# Nanobody substitutions against a CZB domain-containing protein

The target is a CZB domain-containing protein from a Polyangiaceae bacterium.

Target sequence: MKVDDAIAAHSKWKQRLKAYVDGSSKEKLSCDVVGKDDQCDLGRWLHSNDAKKLGAKAAELIPAHAEFHRCAADIVRCADHGKKAEAESKLAMGKDFSVVSAKVVTMLSALRAIMP

Starting nanobody, numbered sequentially along its chain: QVQLVESGGGLVQAGGSLTLSCVASGRGFSIPEMGWFRQAPGKEREFVAAIDVKSRTTNYADSVKGRFTISRDDAKNTVYLQMNSLKPEETAVYYCAAEVERRRKGPDIYYRYWGQGTQVTVSS

In silico complex, binder last:
Amino acid sequence: MKVDDAIAAHSKWKQRLKAYVDGSSKEKLSCDVVGKDDQCDLGRWLHSNDAKKLGAKAAELIPAHAEFHRCAADIVRCADHGKKAEAESKLAMGKDFSVVSAKVVTMLSALRAIMP
Amino acid sequence: QVQLVESGGGLVQAGGSLTLSCVASGRGFSIPEMGWFRQAPGKEREFVAAIDVKSRTTNYADSVKGRFTISRDDAKNTVYLQMNSLKPEETAVYYCAAEVERRRKGPDIYYRYWGQGTQVTVSS
Repeated sequence: MKVDDAIAAHSKWKQRLKAYVDGSSKEKLSCDVVGKDDQCDLGRWLHSNDAKKLGAKAAELIPAHAEFHRCAADIVRCADHGKKAEAESKLAMGKDFSVVSAKVVTMLSALRAIMP
Repeated sequence: QVQLVESGGGLVQAGGSLTLSCVASGRGFSIPEMGWFRQAPGKEREFVAAIDVKSRTTNYADSVKGRFTISRDDAKNTVYLQMNSLKPEETAVYYCAAEVERRRKGPDIYYRYWGQGTQVTVSS
């Protein structure tokens, strides 16, 4: 797993969710699938032996990444239940998803600095 | 890159009003969301208000709802924060924040940029 690919993948989620909520996306998202933090390349890598060798910086990313997926899933759930205004609010700056999304990207950038 | 320049801070008596403004400039990025955070001495930076460019949706911290209003001038790429009924505990450095995304093909990366901050002091 390359860190730059993980940064790119997770950085796309805010625009991806905005398009899903506003109906411009043709994508079909499932909150159950989106909420699983171990189904993406980053999540699988974080629990690998390679990640464990990098120590605390990789370990600290695990709970932030899990929270990222939980927040994303909640937004999908709101959108799917017709709560468009609530979903839009949850995507706003200062709300949980935006906070944890920025945190994950920042932590991935720091992790990149210590990887071979 | 994106630059954010705040203005409008100063000293005001409790119950008074101030208007902050923040001008964003930069090329090669879009700025889908702008907002304000504040940091009081000895405390962590906290969210105050934000506005989404496309949807015009506004969001406020519970502590400022009904007293603060965020607005935007699209033509000038400027965001304003009208602060009414100010309280002494709202003394802080107020920071403009922008979430930006790349306009070109490649990884879509959201960055948060910060201004240098403007001091707001609310006296008793």

Every structure, and every verdict on whether binding strengthens, weakens or holds, is computed rather than measured.

## 1. G35L/D52Q/E101D

Q: The starting nanobody has no reliable placement on the target. What does G35L/D52Q/E101D, one substitution per CDR loop, do?

A: It scores below the start. This variant cannot be placed reliably either, so contacts offer no explanation.

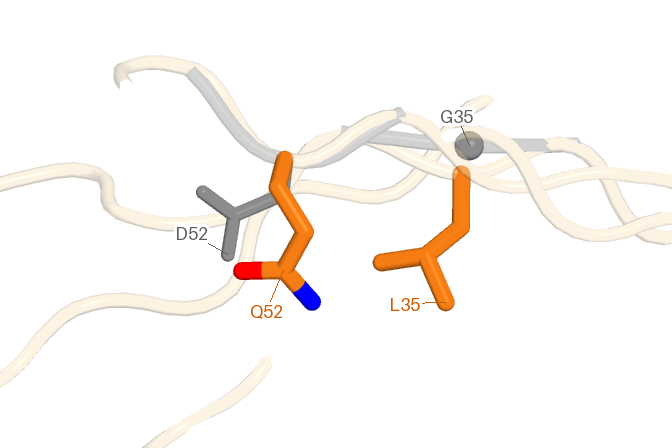
G35L/D52Q with the old binder overlaid on the new pose, old side chains gray and new ones orange; target residues, elsewhere blue, are too distant to appear. In every panel, a dashed line is a polar contact in that particular model; some don't hold up in repeat predictions, and the text doesn't count them.

## 2. R112L

Q: The binder's Arg112, in CDR3, has no established partner. What if R112L removes its charge?

A: The substitution is predicted to be neutral and is not kept. The binding position remains uncertain.

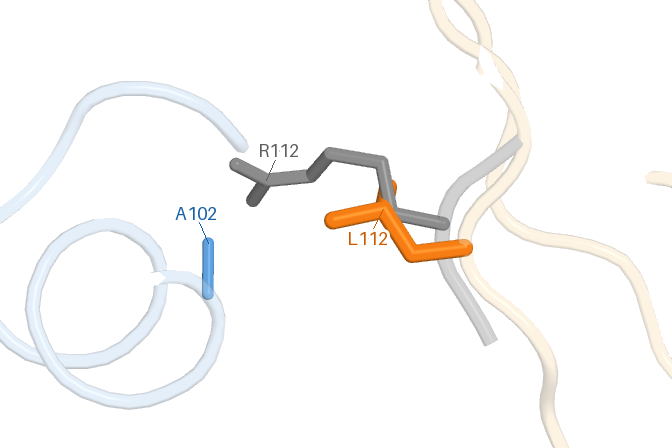
R112L near target Ala102, with the old binder overlaid on the new pose.

## 3. D52N

Q: How does D52N, which turns a CDR2 acid with unknown contacts into an amide, fare?

A: It scores about level with the start, which stays. Asn52 finds no consistent partner on the target.

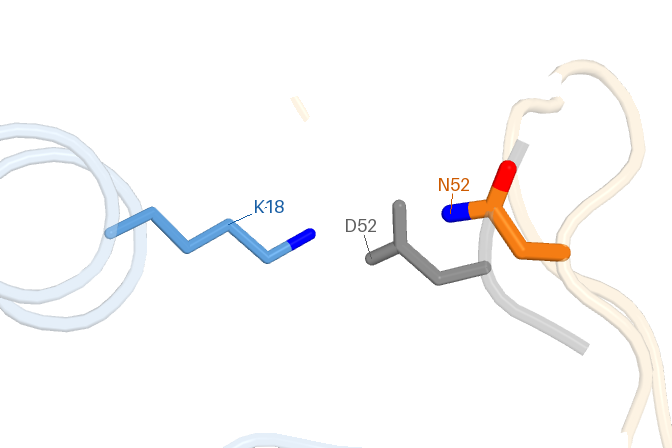
D52N beside target Lys18.

## 4. P107K/Y110I

Q: Neither Pro107 nor Tyr110 in CDR3 has dependable contacts. What follows from P107K/Y110I?

A: A large predicted gain makes this the best design so far. Lys107 forms a salt bridge with target Asp5 and rests against Ala8. Ile110 hydrogen-bonds through its backbone to target Ser11 and packs against Gln15. Removing a rigid proline and a bulky ring may let the loop settle along this helix, though neither substitution is isolated.

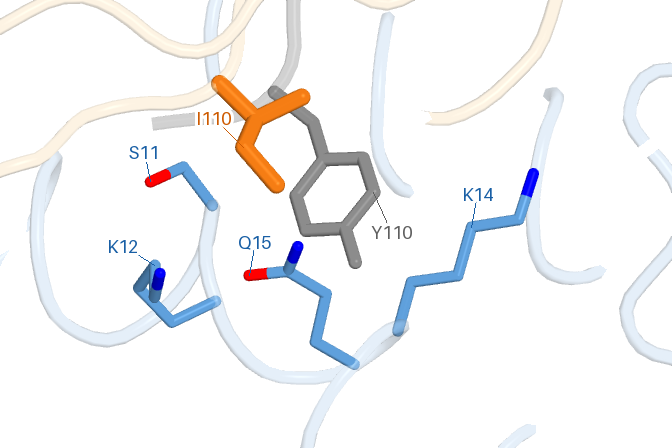
Y110I among target Ser11, Lys12, Lys14 and Gln15.

## 5. E99W/R112F

Q: In CDR3, Glu99 salt-bridges to target Lys14 and packs against Met93. Binder Arg112 hydrogen-bonds to the target's Met93 backbone and contacts Ala102, but sits near the similarly charged Lys14. What does E99W/R112F do?

A: It is predicted to be deleterious. Trp99 lies against target Lys14, Ser98, Ser101 and Ala102, Phe112 against Met93 and Ala102, and framework Phe47 reaches Met93. The added packing apparently cannot repay the lost polar bonds.

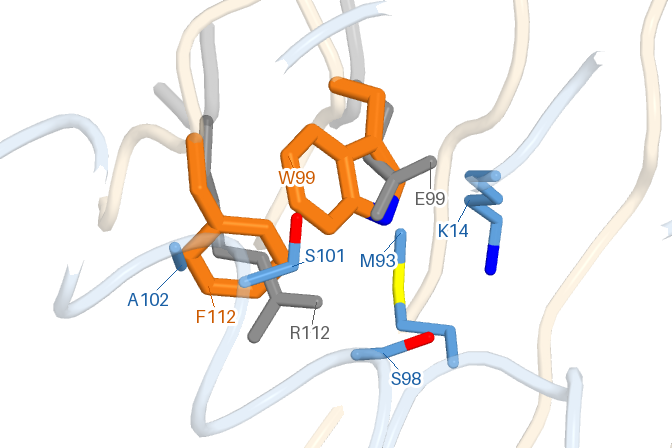
E99W/R112F with target Lys14, Met93, Ser98, Ser101 and Ala102.

## 6. G35Y/A97E/R104H

Q: Gly35 in CDR1 grazes target Met93, and Ala97 in CDR3 packs against it. Binder Arg104 lies near the target's own Arg112, another positive charge. How does G35Y/A97E/R104H compare?

A: It scores far below the best design so far and loses its reliable placement. Larger side chains at 35 and 97 may crowd out target Met93.

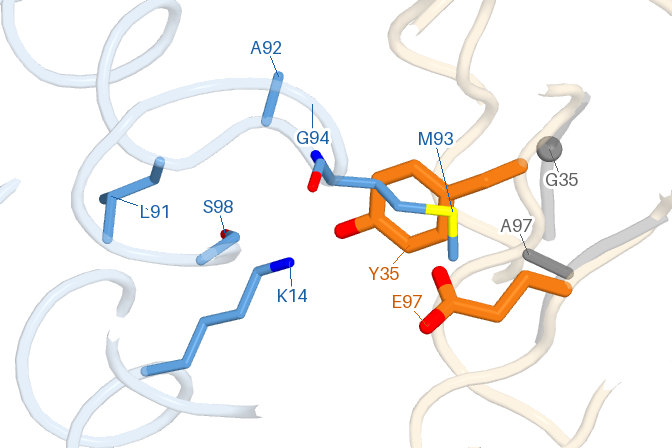
G35Y/A97E overlaid on the earlier design's pose, near target Lys14, Ala92, Met93 and Gly94.

## 7. E99Q/R112L

Q: Binder Glu99 pairs with target Lys14, and binder Arg112 bonds to the target's Met93 backbone. What if E99Q/R112L removes both charges?

A: The predicted loss is large, and no dependable complex emerges. Losing the salt bridge, the hydrogen bond or both may be responsible.

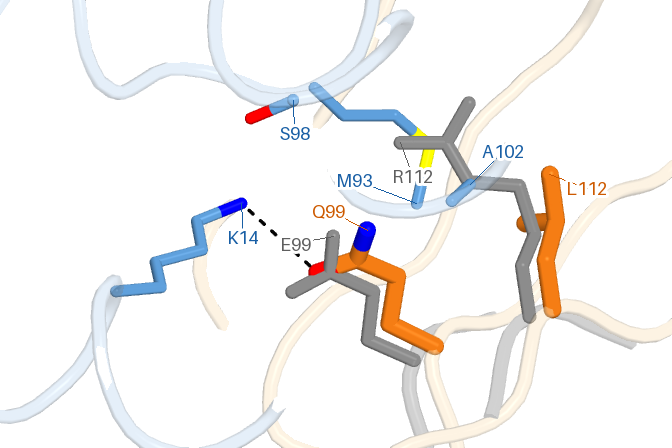
E99Q/R112L with target Lys14, Met93, Ser98 and Ala102.

## 8. D52S/A97N

Q: Binder Asp52 now salt-bridges to target Lys18, while Ala97 meets target Met93. What comes of D52S/A97N?

A: The pair is predicted to be strongly deleterious, leaving the placement uncertain. A larger, polar asparagine may suit the hydrophobic methionine poorly, but its effect cannot be separated from that of D52S.

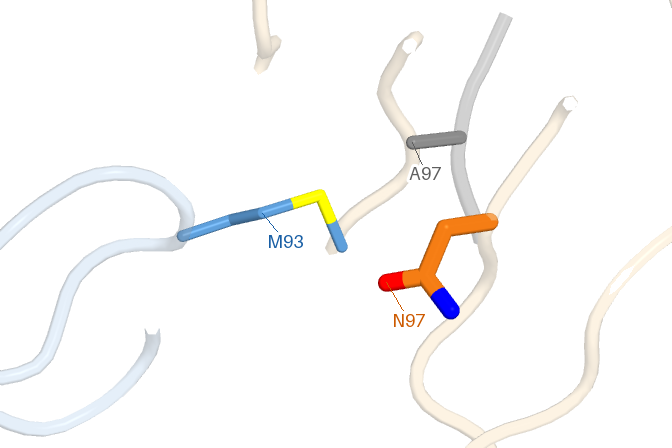
A97N beside target Met93.

## 9. P32D/D108V/I109G

Q: Pro32 in CDR1 has no lasting contact. In CDR3, Asp108 brushes target Lys12, and Ile109 packs against target Ile7 and Ala8. What does P32D/D108V/I109G bring?

A: It brings a predicted gain and is carried forward. Asp32 salt-bridges to target Lys18, while Val108 and Gly109 only skim target Lys12 and Ser11, respectively. Binder Lys105 loses its bridge to target Asp4, and Lys107 its packing against target Ala8. The new charge pair or a repositioned CDR3 may outweigh those losses.

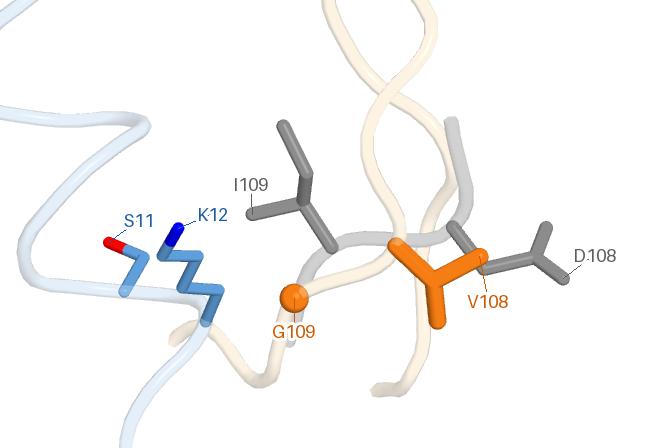
D108V/I109G near target Ser11 and Lys12, with the old binder overlaid on the new pose.

## 10. D32K/A50E/Y111G

Q: Binder Asp32 pairs with target Lys18, Ala50 in CDR2 touches target Met93, and Tyr111 in CDR3 covers target Ser11. How does D32K/A50E/Y111G fare?

A: A large predicted loss results. Lys32 just reaches target Gln15, and Gly111 makes no stable contact. Glu50 packs against target Ala92 and Met93, bonding to the latter's backbone. Binder Glu33 trades its bond to that backbone for a bridge to target Lys18, and binder Ala97 leaves Met93, although framework Phe37 meets target Gly94. Disruption around the methionine, charge reversal and the missing ring could all contribute.

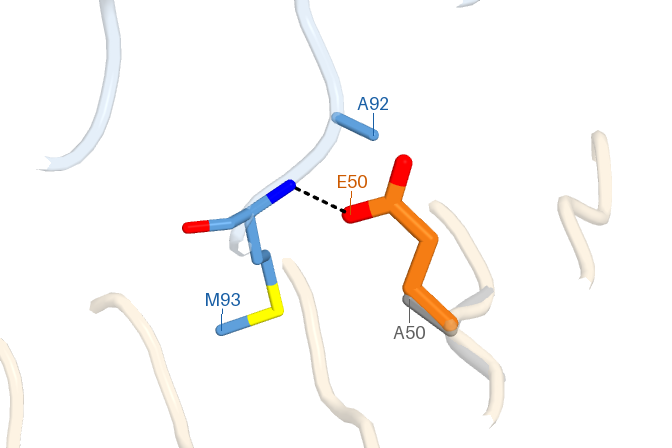
A50E near target Ala92 and Met93, with the old binder overlaid on the new pose.

## 11. K107R/G109L/Y111R

Q: Binder Lys107 and Gly109 lightly touch target Ala8 and Ser11, respectively, and Tyr111 packs against that serine. What about K107R/G109L/Y111R?

A: The variant scores below the best design so far. Arg107 bridges to target Asp5, but Leu109 and Arg111 lack regular partners. Binder Phe47 and Asn59 gain contacts with target Met93 and Ser89, while binder Arg112 releases Met93 and Ala102. The contacts lost at 111 and 112 may matter more than those gained.

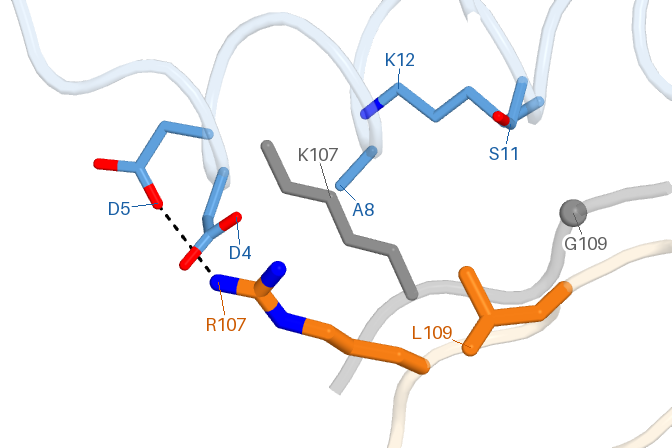
K107R/G109L with target Asp4, Asp5, Ala8, Ser11 and Lys12.

## 12. D32A/K105L/Y111L

Q: Binder Asp32 bridges to target Lys18, Lys105 in CDR3 grazes target Asp4, and Tyr111 rests on target Ser11. What does D32A/K105L/Y111L change?

A: It is predicted to be neutral and is set aside. Ala32 only brushes target Lys18 and Leu105 has no fixed partner, but Leu111 still covers target Ser11, and Lys107 gains packing against target Lys12. The Asp32 bridge therefore seems dispensable here.

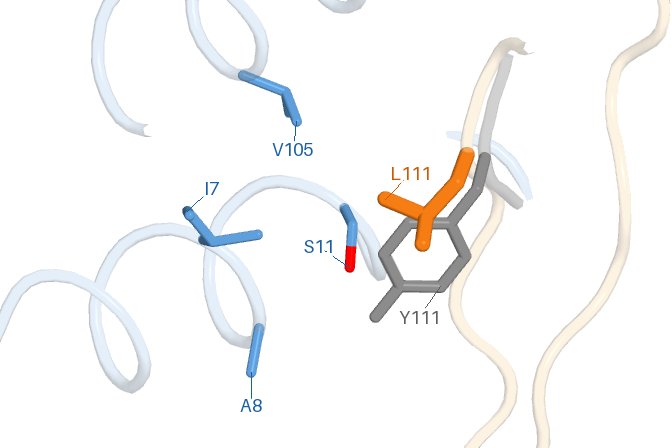
Y111L with target Ile7, Ala8, Ser11 and Val105.

## 13. E99Q

Q: Binder Glu99 lies against target Met93 and salt-bridges to Lys14. What does E99Q do alone?

A: It scores far below the best design so far, with no trustworthy placement. Glutamine keeps the shape but drops the charge, suggesting that this design relies on pairing with target Lys14.

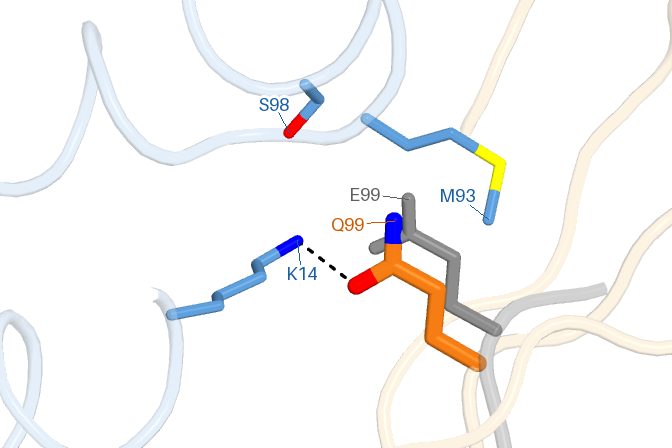
E99Q with target Lys14, Met93 and Ser98.

## 14. A50I

Q: Binder Ala50 sits against target Met93. What happens when A50I enlarges it?

A: The substitution is predicted to be strongly deleterious, and the binding position becomes unclear. Together with the A50E variant, this suggests there is room only for a small side chain.

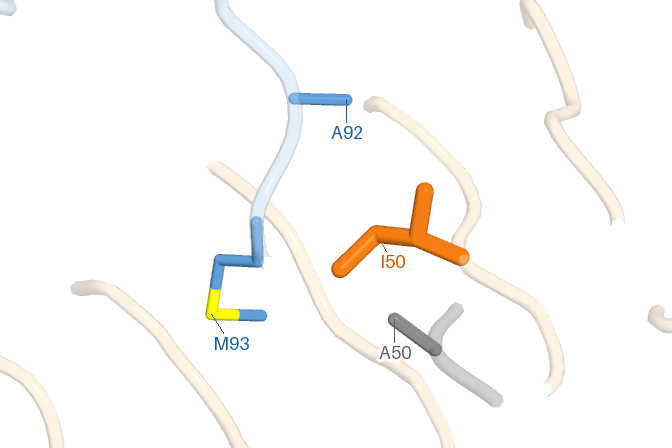
A50I beside target Ala92 and Met93.

## 15. K107G

Q: Binder Lys107 has only glancing contact with target Ala8. What if K107G removes its side chain?

A: The variant scores above the best design so far and replaces it. Gly107 makes no persistent contact, so contacts do not explain the result. Glycine may help the loop turn.

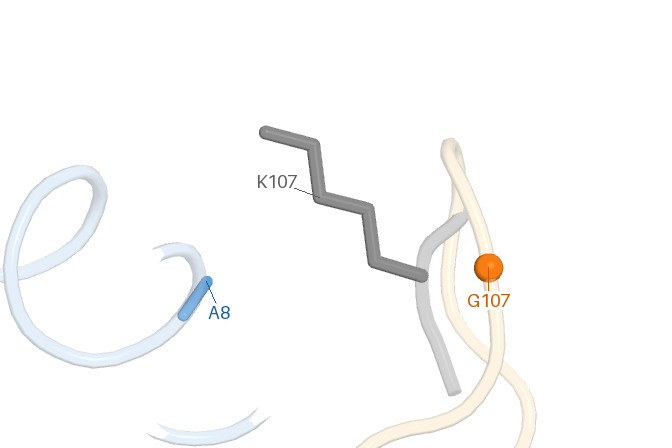
K107G near target Ala8.

## 16. R104L/Y111F/R112Y

Q: In CDR3, Arg104 now lacks a stable partner, Tyr111 covers target Ser11, and Arg112 engages target Ala102 and the Met93 backbone. How does R104L/Y111F/R112Y compare?

A: It is predicted to be beneficial and is kept. Leu104 packs against target Ala8 and Lys12, and Phe111 against target Ile7 and Ser11. Tyr112 lies on target Ser101 and Ala102, hydrogen-bonding to the serine. Binder Asp32 adds bonds to target Lys14 and Gln15, and framework Phe47 meets target Met93. Better packing and less positive charge near a lysine-rich helix probably help, though no single substitution can be credited.

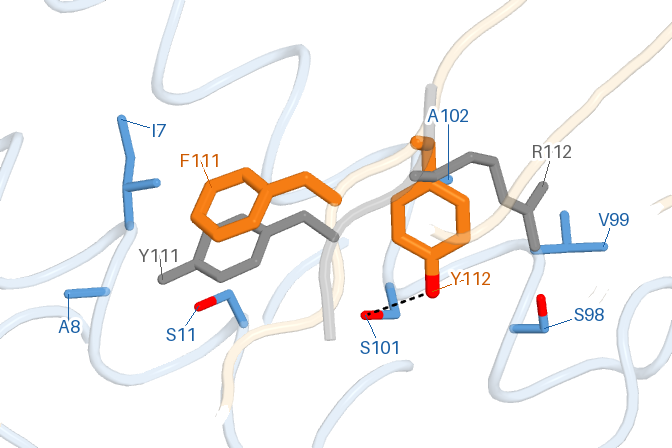
Y111F/R112Y with target residues including Ile7, Ser11, Ser101 and Ala102.

## 17. D52T/E99A/K105R

Q: Binder Asp52 bridges to target Lys18, Glu99 engages target Lys14, Met93 and Ser98, and the Lys105 backbone bonds to target Lys12. What follows from D52T/E99A/K105R?

A: It scores about level with the best design so far, which stays. Thr52 loses contact, Ala99 grazes target Met93, and Arg105 preserves the backbone bond. Binder Asp32 releases target Lys14 and Gln15, but Tyr112 now hydrogen-bonds to that lysine and packs against target Met93. This tyrosine, absent from the earlier Glu99 variants, may stand in for the acid.

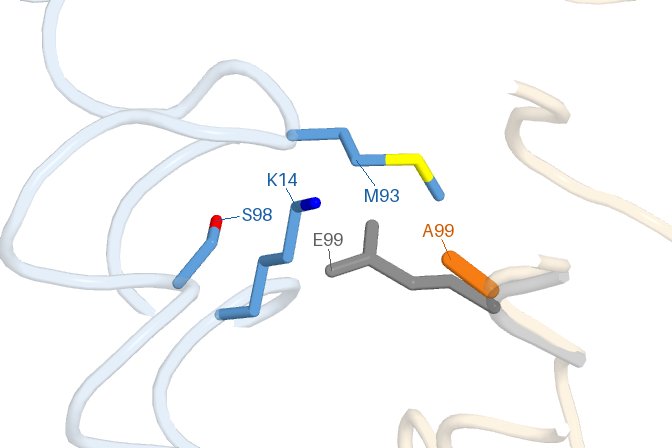
E99A with target Lys14, Met93 and Ser98.

## What this target wants

Variant 16 is the overall best and scores far above the start. It carries P32D/R104L/P107G/D108V/I109G/Y110I/Y111F/R112Y.

Final sequence: QVQLVESGGGLVQAGGSLTLSCVASGRGFSIDEMGWFRQAPGKEREFVAAIDVKSRTTNYADSVKGRFTISRDDAKNTVYLQMNSLKPEETAVYYCAAEVERRLKGGVGIFYYWGQGTQVTVSS

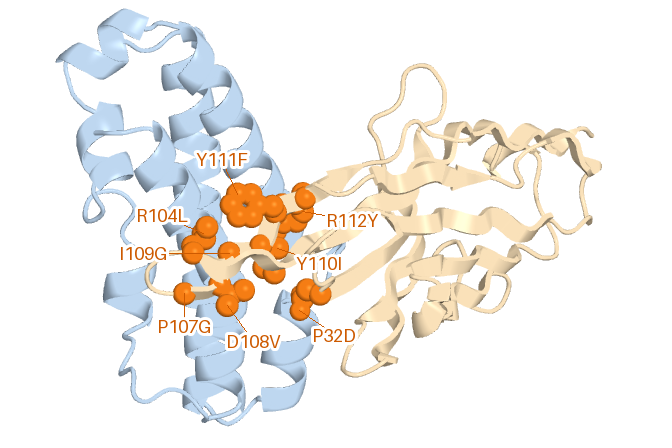
The final complex, target pale blue and binder pale orange, with side chains that differ from the start as orange spheres.

The predictions favor a pocket for target Met93, lined by the binder's small Ala50 and Ala97 and aromatic Phe37 and Phe47, with Glu33 and Asn59 bonding to the methionine's backbone. They also favor acids at binder positions 32, 33, 52 and 99, facing target Lys14 and Lys18, although not every salt bridge appears necessary.

Along the target helix from Ile7 to Gln15, the favored CDR3 offers hydrophobic side chains at 104, 108, 110 and 111, a backbone hydrogen bond from Ile110 to target Ser11, and glycine at 107. Binder Tyr112 reaches a second target helix at Ser101 and Ala102.

The predictions argue against enlarging binder position 50, and less certainly against enlarging 35 or 97, placing a positive charge at 32, or giving up packing at 111. They also discourage removing the charge of binder Glu99 unless another residue can take over at target Lys14.